Researcher: The target is glucokinase (glk) from Thermotoga maritima: MPKLKLIGVDLGGTTFSVGLVSEDGKILKKVTRDTLVENGKEDVIRRIAETILEVSDGEEAPYVGIGSPGSIDRENGIVRFSPNFPDWHNVPLTDELAKRTGKKVFLENDANAFVLGEKWFGAGRGHDHIVALTLGTGIGGGVVTHGYLLTGRDGIGAELGHVVVEPNGPMCNCGTRGCLEAVASATAIRRFLREGYKKYHSSLVYKLAGSPEKADAKHLFDAARQGDRFALMIRDRVVDALARAVAGYIHIFNPEIVIIGGGISRAGEILFGPLREKVVDYIMPSFVGTYEVVASPLVEDAGILGAASIIKERIGG

The starting binder is this nanobody: EVQLVESGGGLVQPGGSLRLSCAASGFTFRWYDMYWVRQAPGKGLEWVSEISIDSGYTYYADSVKGRFTISRDNAKNTLYLQMNSLRPEDTAVYYCAREDYDESSGEYTFDYRGQGTLVTVSS

The two are predicted to dock like this:
């Protein structure tokens, strides 16, 4: 019998969303606002607090979970630094929101919140050993081992998107070459499609998109389903990168389940079929049959549900 | 480290043939379009030929069309250039190069190339 509702805040650089979530993971109300980072951190915090109060008006919802990009001090509820918020330096986000809302606020990194959302509300339910990736603009990752979130010594562990999968490969924004993010993210796919236009302009990808500037992962996978040669070349590169990374996670973490979310995961079997096959090529025989690779069931709601799940994780249940 | 090692050059008479090979290592060869470029004595680099990752697209400079054939074997990490009907003006050091993208210029580059193999076409 759910007596309390959960409040999840999905904080992004462009928009933030606040959701009222039942104890079993149903979103009862959702409000999305422009973040308006340019207005300054006090304005952002004030508007998040106002939205929390709007969403929870008339409800028993004393707790807030917030997923934020960047480097997090989770013990003290501080955002140390985020590339999405250039003027944010050691912002005491949970304290500031608690003052304005009267609620108890918990903070986690957005990628860690994603794996917690899968643990509590998604494909990770009933599993103590979970690897999760979100394939979006960048690649975020999170790990649950022995039922607990893996955070590392300094709270910055599980940067799964930055394992090197292509030696001397494409430049990554992190300053190295060949990271998974540099090959398999939505940003990477758009880059390959823009770079390829000069030589591959007859590809179905560009007909579907209408121009190379509009070409994205959806057009890639639609064209690949139709047998487009160029689309399949890029799809195969993405699959190989993911398979190499996933094989590494399997060897390191021995997970029960590998969950892949984000916009790219909506590609379905044109992505996941080849991926499952290719992973087998890169793992030791003792790991065959010990894991599953699945798409996240949370889709558009993953951010809010991930944020709400922070509450369940911190309160014990 | 990216390594490209060209071989197969030598002295040949006009009208003759040679096959150049390029052994690649230090990167994932099958994900890169590959190039042959050449440098004649006292001249700059000249683009000769290009092949896509799946060999589905091949391109040639006008000066070599119909005489040269580019190919690749992704299983062996090897690029080839078959050169037929050779002429004295084909005399050059031939390099294979990996296509790379320079984000700052928005253009392809050939910074990754080997030491080259000398082809001399002479009576």
């Amino acid at each position: 019998m759910p007596k309390l509702k959960l409040i999840g805040v999905d904080l992004g650089g462009t928009t933030f969303s606040v959701g009222l979530v039942s104890e079993d993971g149903k979103i009862l109300k959702k409000v999305t606002r422009d973040t308006l980072v340019e207005n300054g951190k006090e304005d952002v915090i004030r508007r998040i607090a106002e939205t929390i109060l709007e969403v929870s008006d008339g409800e028993e919802a004393p707790y807030v979970g917030i997923g934020s990009p960047g480097s997090i001090d989770r013990e003290n509820g501080i955002v140390r630094f985020s590339p999405n918020f250039p003027d944010w330096h050691n912002v005491p986000l949970t304290d500031e929101l608690a003052k304005r809302t009267g609620k108890k606020v918990f903070l986690e990194n957005d990628a860690n919140a994603f794996v917690l959302g899968e643990k509590w509300f998604g494909a990770g339910r009933g599993h103590d050993h979970i690897v999760a990736l979100t394939l979006g603009t960048g690649i975020g990752g999170g790990v649950v081992t022995h039922g607990y979130l893996l955070t590392g010594r300094d709270g910055i562990g599980a940067e799964l998107g930055h394992v090197v999968v292509e030696p001397n490969g494409p430049m990554c924004n992190c300053g190295t070459r060949g990271c998974l993010e540099a090959v398999a993210s939505a940003t990477a796919i758009r880059r390959f499609l823009r770079e390829g236009y000069k030589k591959y302009h007859s590809s179905l990808v560009y007909k579907l998109a209408g121009s190379p500037e509009k070409a994205d992962a959806k057009h890639l996978f639609d064209a690949a389903r139709q047998g487009d040669r160029f689309a399949l070349m890029i799809r195969d590169r993405v699959v190989d990168a993911l398979a190499r990374a996933v094989a590494g996670y399997i060897h390191i973490f021995n997970p029960e389940i590998v969950i892949i979310g984000g916009g790219i995961s909506r590609a379905g079997e044109i992505l996941f079929g080849p991926l499952r096959e290719k992973v087998v090529d890169y793992i030791m025989p003792s790991f065959v049959g010990t894991y599953e690779v699945v798409a996240s069931p949370l889709v558009e709601d993953a951010g809010i549900l991930g944020a709400a799940s922070i509450i369940k994780e911190r309160i014990g249940g | 480290e990216v390594q490209l090692v060209e071989s197969g050059g030598g002295l040949v008479q006009p009208g003759g043939s040679l096959r150049l090979s390029c052994a690649a290592s230090g990167f994932t060869f099958r994900w890169y379009d590959m190039y042959w470029v050449r440098q004649a004595p006292g001249k700059g680099l000249e683009w000769v030929s290009e092949i896509s990752i799946d060999s589905g697209y091949t391109y040639y400079a006008d000066s070599v069309k119909g005489r040269f054939t580019i190919s690749r074997d992704n299983a062996k990490n090897t690029l080839y250039l078959q050169m037929n009907s050779l002429r004295p003006e084909d005399t050059a050091v031939y390099y294979c190069a990996r296509e790379d993208y320079d984000e700052s210029s928005g253009e392809y580059t050939f910074d990754y190339r080997g030491q080259g193999t000398l082809v001399t076409v002479s009576s």

Modeller: All structures and binding outcomes here are computed predictions, not measurements.

Researcher: The first mutant carries Y59E and A61P. Binder Y59, in CDR2, grazes target K199, while framework A61 has no steady contact. Should I expect these edits to leave binding intact, or change it?

Modeller: Leave it about intact, by prediction. Neither new residue engages the target, which may explain why, although binder Y57 now rests against target K199. The starting design remains the baseline.

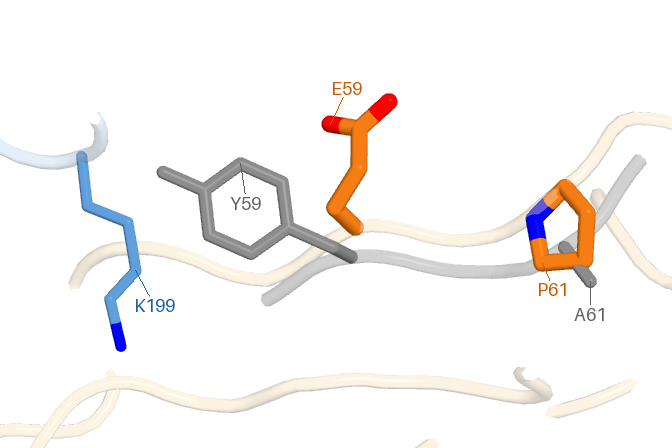
Y59E and A61P are shown with target K199, with old side chains gray, new ones orange and target residues blue. Dashes in these pictures mark polar contacts in a single prediction; a bond that most other predictions lack is treated as absent in the text.

Researcher: Next, A61P comes with T28V in CDR1, where threonine brushes target E166 and P167. What is your best estimate: does this strengthen, weaken or preserve binding?

Modeller: Preserves it, by this estimate, so neither edit stays. Valine packs against target E166, while contacts gained and lost elsewhere may cancel out.

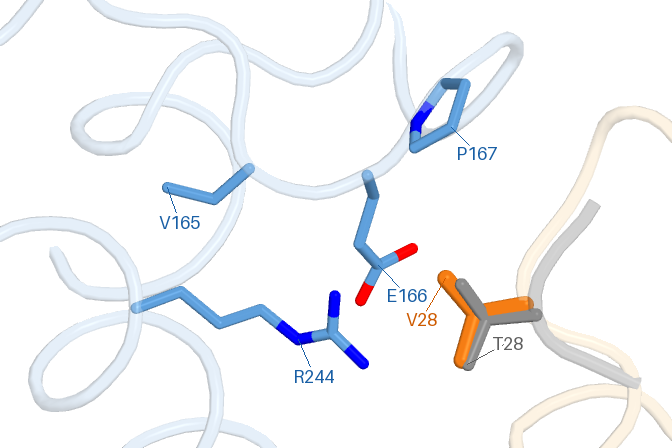
T28V is shown with target V165, E166, P167 and R244.

Researcher: In CDR1, G26 makes a backbone hydrogen bond to target N168, and W31 lies against target E166, D236, R237 and D240. What would you expect G26Y with W31R to do to binding?

Modeller: Probably weaken it greatly, so the baseline stands. The mutant cannot be placed reliably. Arginine may not replace tryptophan's broad packing surface, or tyrosine may not fit where glycine does.

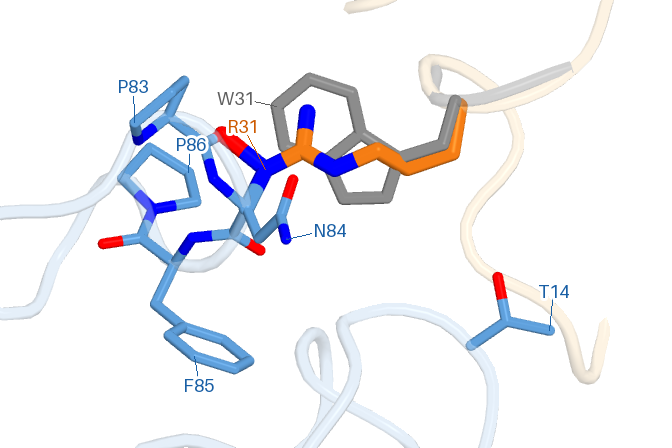
W31R is shown with target T14, P83, N84, F85 and P86, with the baseline overlaid on the mutant's pose.

Researcher: Does T28I alone improve complementarity where threonine skims target E166 and P167?

Modeller: No, predicted binding is essentially unchanged, and the edit is dropped. Isoleucine packs against target E166, and binder Y32 gains hydrogen bonds to target E166 and R237. Losses elsewhere, including binder W31's contact with target D240, may offset this.

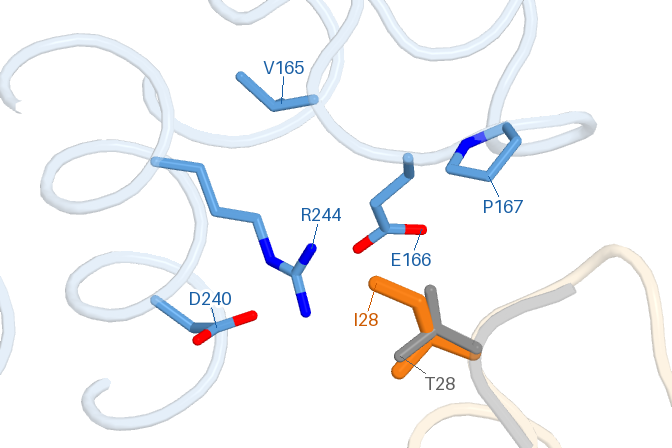
T28I is shown with target V165, E166, P167, D240 and R244.

Researcher: Now T28I joins I53L and D100E. In CDR2, I53 sits against target M233; in CDR3, D100 has no stable partner. Tell me whether this affects binding.

Modeller: It seems to: predicted binding improves, and this becomes the baseline. Binder I28 covers target E166 and P167, leucine keeps the M233 contact, and the longer glutamate reaches target R177 for a salt bridge. Binder Y32 also hydrogen-bonds to target R237. Since T28I alone is neutral, its companions presumably contribute, but their shares are unknown.

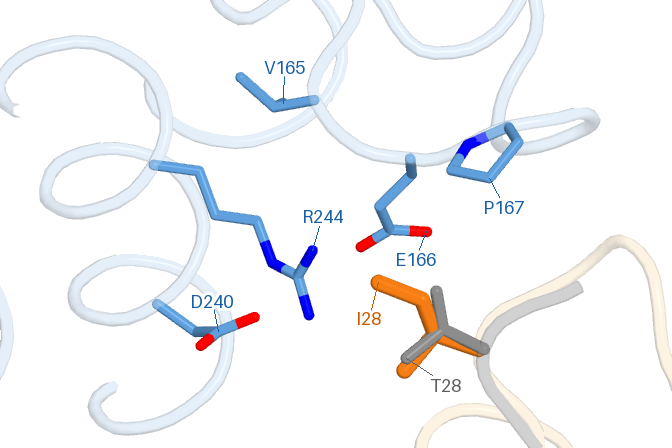
This mutant's T28I is shown with target V165, E166, P167, D240 and R244.

Researcher: In CDR3, R98 hydrogen-bonds to target N168's backbone and lies near the like-charged target R177, binder E100's partner. Binder Y108 bonds to target E195's backbone and leans on target K199. Is binding enhanced by R98L, E100Q and Y108R?

Modeller: No, sharply diminished in the prediction, with no trustworthy pose, so all are discarded. Leucine's side chain cannot hydrogen-bond, glutamine lacks a charge, and arginine may repel target K199. Any of these could be responsible.

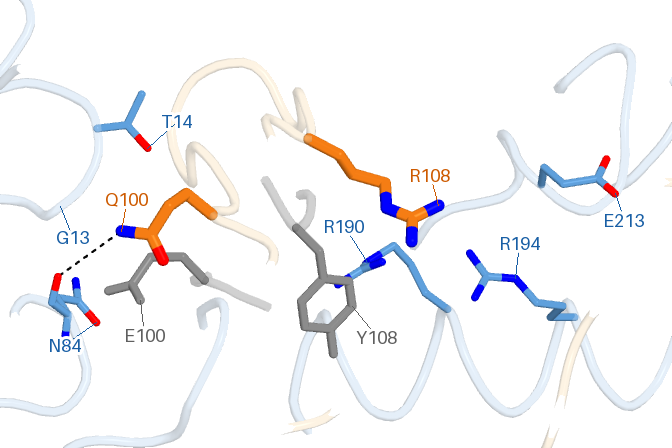
Y108R and E100Q are shown with target G13, T14, N84, R190, R194 and E213, with the baseline overlaid on the mutant's pose.

Researcher: CDR1's Y32 hydrogen-bonds to target R237, and CDR3's E99 forms a salt bridge with target K199. Should I expect Y32N with E99W to change binding?

Modeller: Yes, much for the worse as modelled, and the baseline stays. No dependable pose emerges. Asparagine may be too short to reach, while tryptophan puts uncharged bulk beside the lysine.

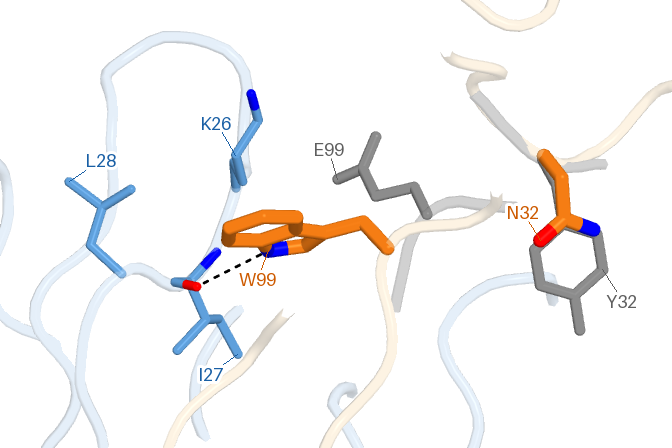
E99W and Y32N are shown with target K26, I27 and L28, with the baseline overlaid on the mutant's pose.

Researcher: Binder L53 touches target M233, while binder Y59 and A61 have no lasting contacts. Do you estimate that L53V, Y59K and A61P strengthen, weaken or preserve binding?

Modeller: Strengthen it, by this estimate, and all enter the baseline. Valine still meets target M233, and the other two stay unengaged. Binder Y35 gains a hydrogen bond to target K199, and binder Y57 shifts from target Y200 to K199, so the benefit may be indirect.

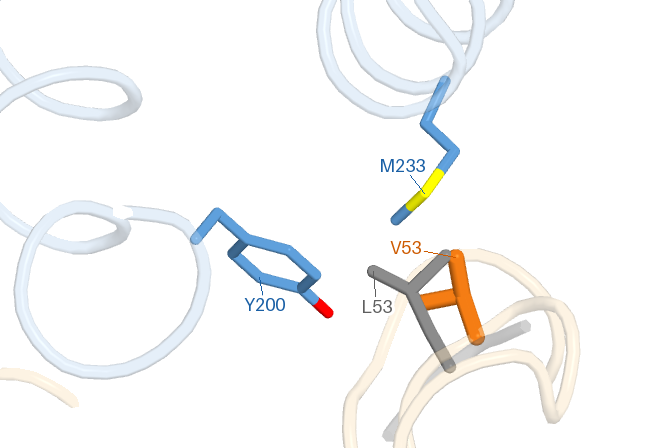
L53V is shown with target Y200 and M233.

Researcher: Binder V53 rests on target M233, binder K59 has no partner, and CDR3's Y112 grazes target R177. What would you expect from V53I, K59E and Y112H?

Modeller: Probably no real change, so the baseline holds. Isoleucine keeps the M233 contact, while glutamate and histidine make no steady ones. That may be why reversing the charge at binder position 59 is tolerated.

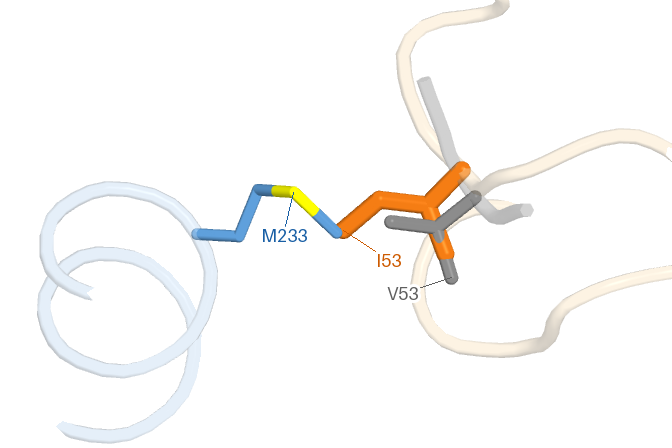
V53I is shown with target M233.

Researcher: Do V53T, E100D and G106D improve complementarity? The valine contacts target M233, the glutamate pairs with target R177, and the CDR3 glycine has no regular contact.

Modeller: No, predicted binding probably worsens, so they are dropped. Threonine still meets target M233, the shorter D100 only brushes target R177, and binder D106 finds no partner. A hydroxyl beside methionine may be unfavorable, and binder E103 also loses a salt bridge to target R194.

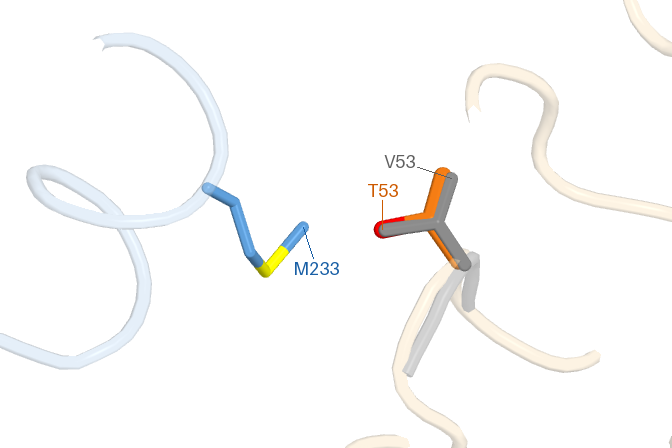
V53T is shown with target M233.

Researcher: K59E and Y112H return with V53L, again replacing the valine against target M233. Tell me whether that affects binding.

Modeller: It doesn't appear to in the prediction, and the baseline is unchanged. Leucine maintains the packing. Binder E100 loses its salt bridge to target R177, suggesting that pairing is dispensable.

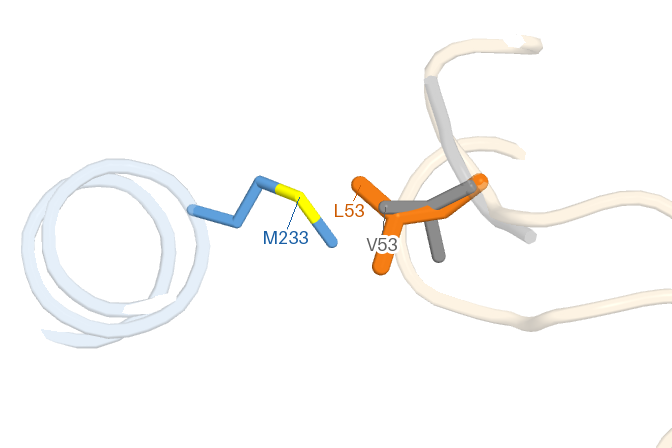
V53L is shown with target M233.

Researcher: Is binding enhanced by K59E and Y112H with V53M and E100D, which replace the partners of target M233 and R177?

Modeller: Yes, slightly enhanced as computed, making this the baseline. Methionine packs against target M233, while the other new residues lack steady contacts. Its flexible chain may fit better, and binder R30 no longer sits near the like-charged target R244, but no edit can be singled out.

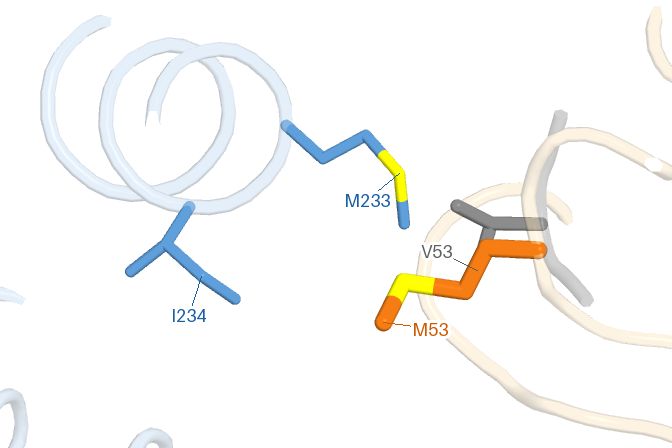
V53M is shown with target M233 and I234.

Researcher: Binder I28 covers target E166 and P167, binder M53 meets target M233, and binder H112 is unengaged. Should I expect I28V, M53L and H112Y to leave binding intact?

Modeller: No, expect a change for the worse, so none is kept. Valine retains only target E166, leucine still meets target M233, and tyrosine skims target R177. Reduced packing may contribute, as may binder R30's return toward target R244.

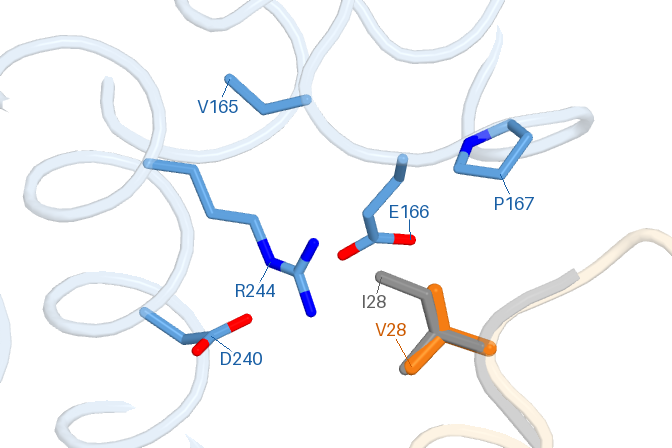
I28V is shown with target V165, E166, P167, D240 and R244.

Researcher: In CDR2, M53 and D54 both touch target M233, and D54 holds target R229 through a salt bridge and a backbone hydrogen bond. What is your estimate for M53I with D54N?

Modeller: It weakens binding greatly, by this estimate, leaving no reliable pose, and is discarded. Isoleucine is tolerated here in earlier designs, so losing the aspartate's charge is the likelier cause.

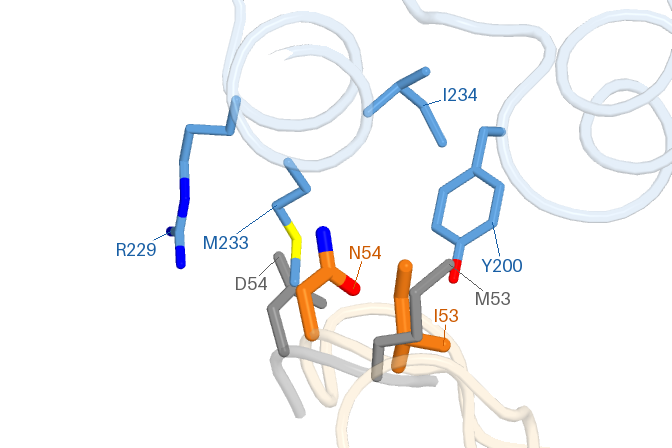
D54N and M53I are shown with target Y200, R229, M233 and I234.

Researcher: Which design is best overall?

Modeller: The current baseline, carrying T28I, I53M, Y59E, A61P and Y112H, has a confidently modelled interface and far better predicted binding than the start: EVQLVESGGGLVQPGGSLRLSCAASGFIFRWYDMYWVRQAPGKGLEWVSEISMDSGYTEYPDSVKGRFTISRDNAKNTLYLQMNSLRPEDTAVYYCAREDYDESSGEYTFDHRGQGTLVTVSS

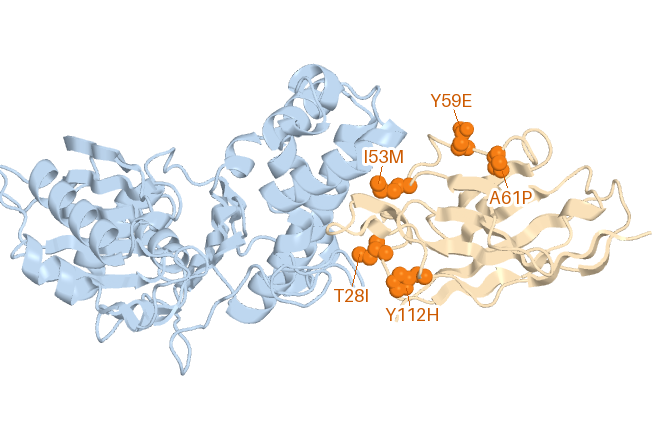
The whole complex shows the target in pale blue, the binder in pale orange and the changed side chains as orange spheres.

Researcher: What does this target want from a binder?

Modeller: The predictions favor acids facing its basic residues: binder D33, E50 and E99 around target K199, and binder D54 at target R229. They also favor hydrophobic packing, with binder I28 on target E166 and P167, binder W31 across target D236, R237 and D240, and a nonpolar residue 53 on target M233. Binder G26 and R98 supply hydrogen bonds to target N168, and binder Y108 to target E195.

Binder position 59 accepts either charge, and position 100 can take either acid. The predictions argue against neutralizing binder D54 or E99, replacing its interface aromatics with arginine, and probably making position 53 polar, though each warning rests on combined edits.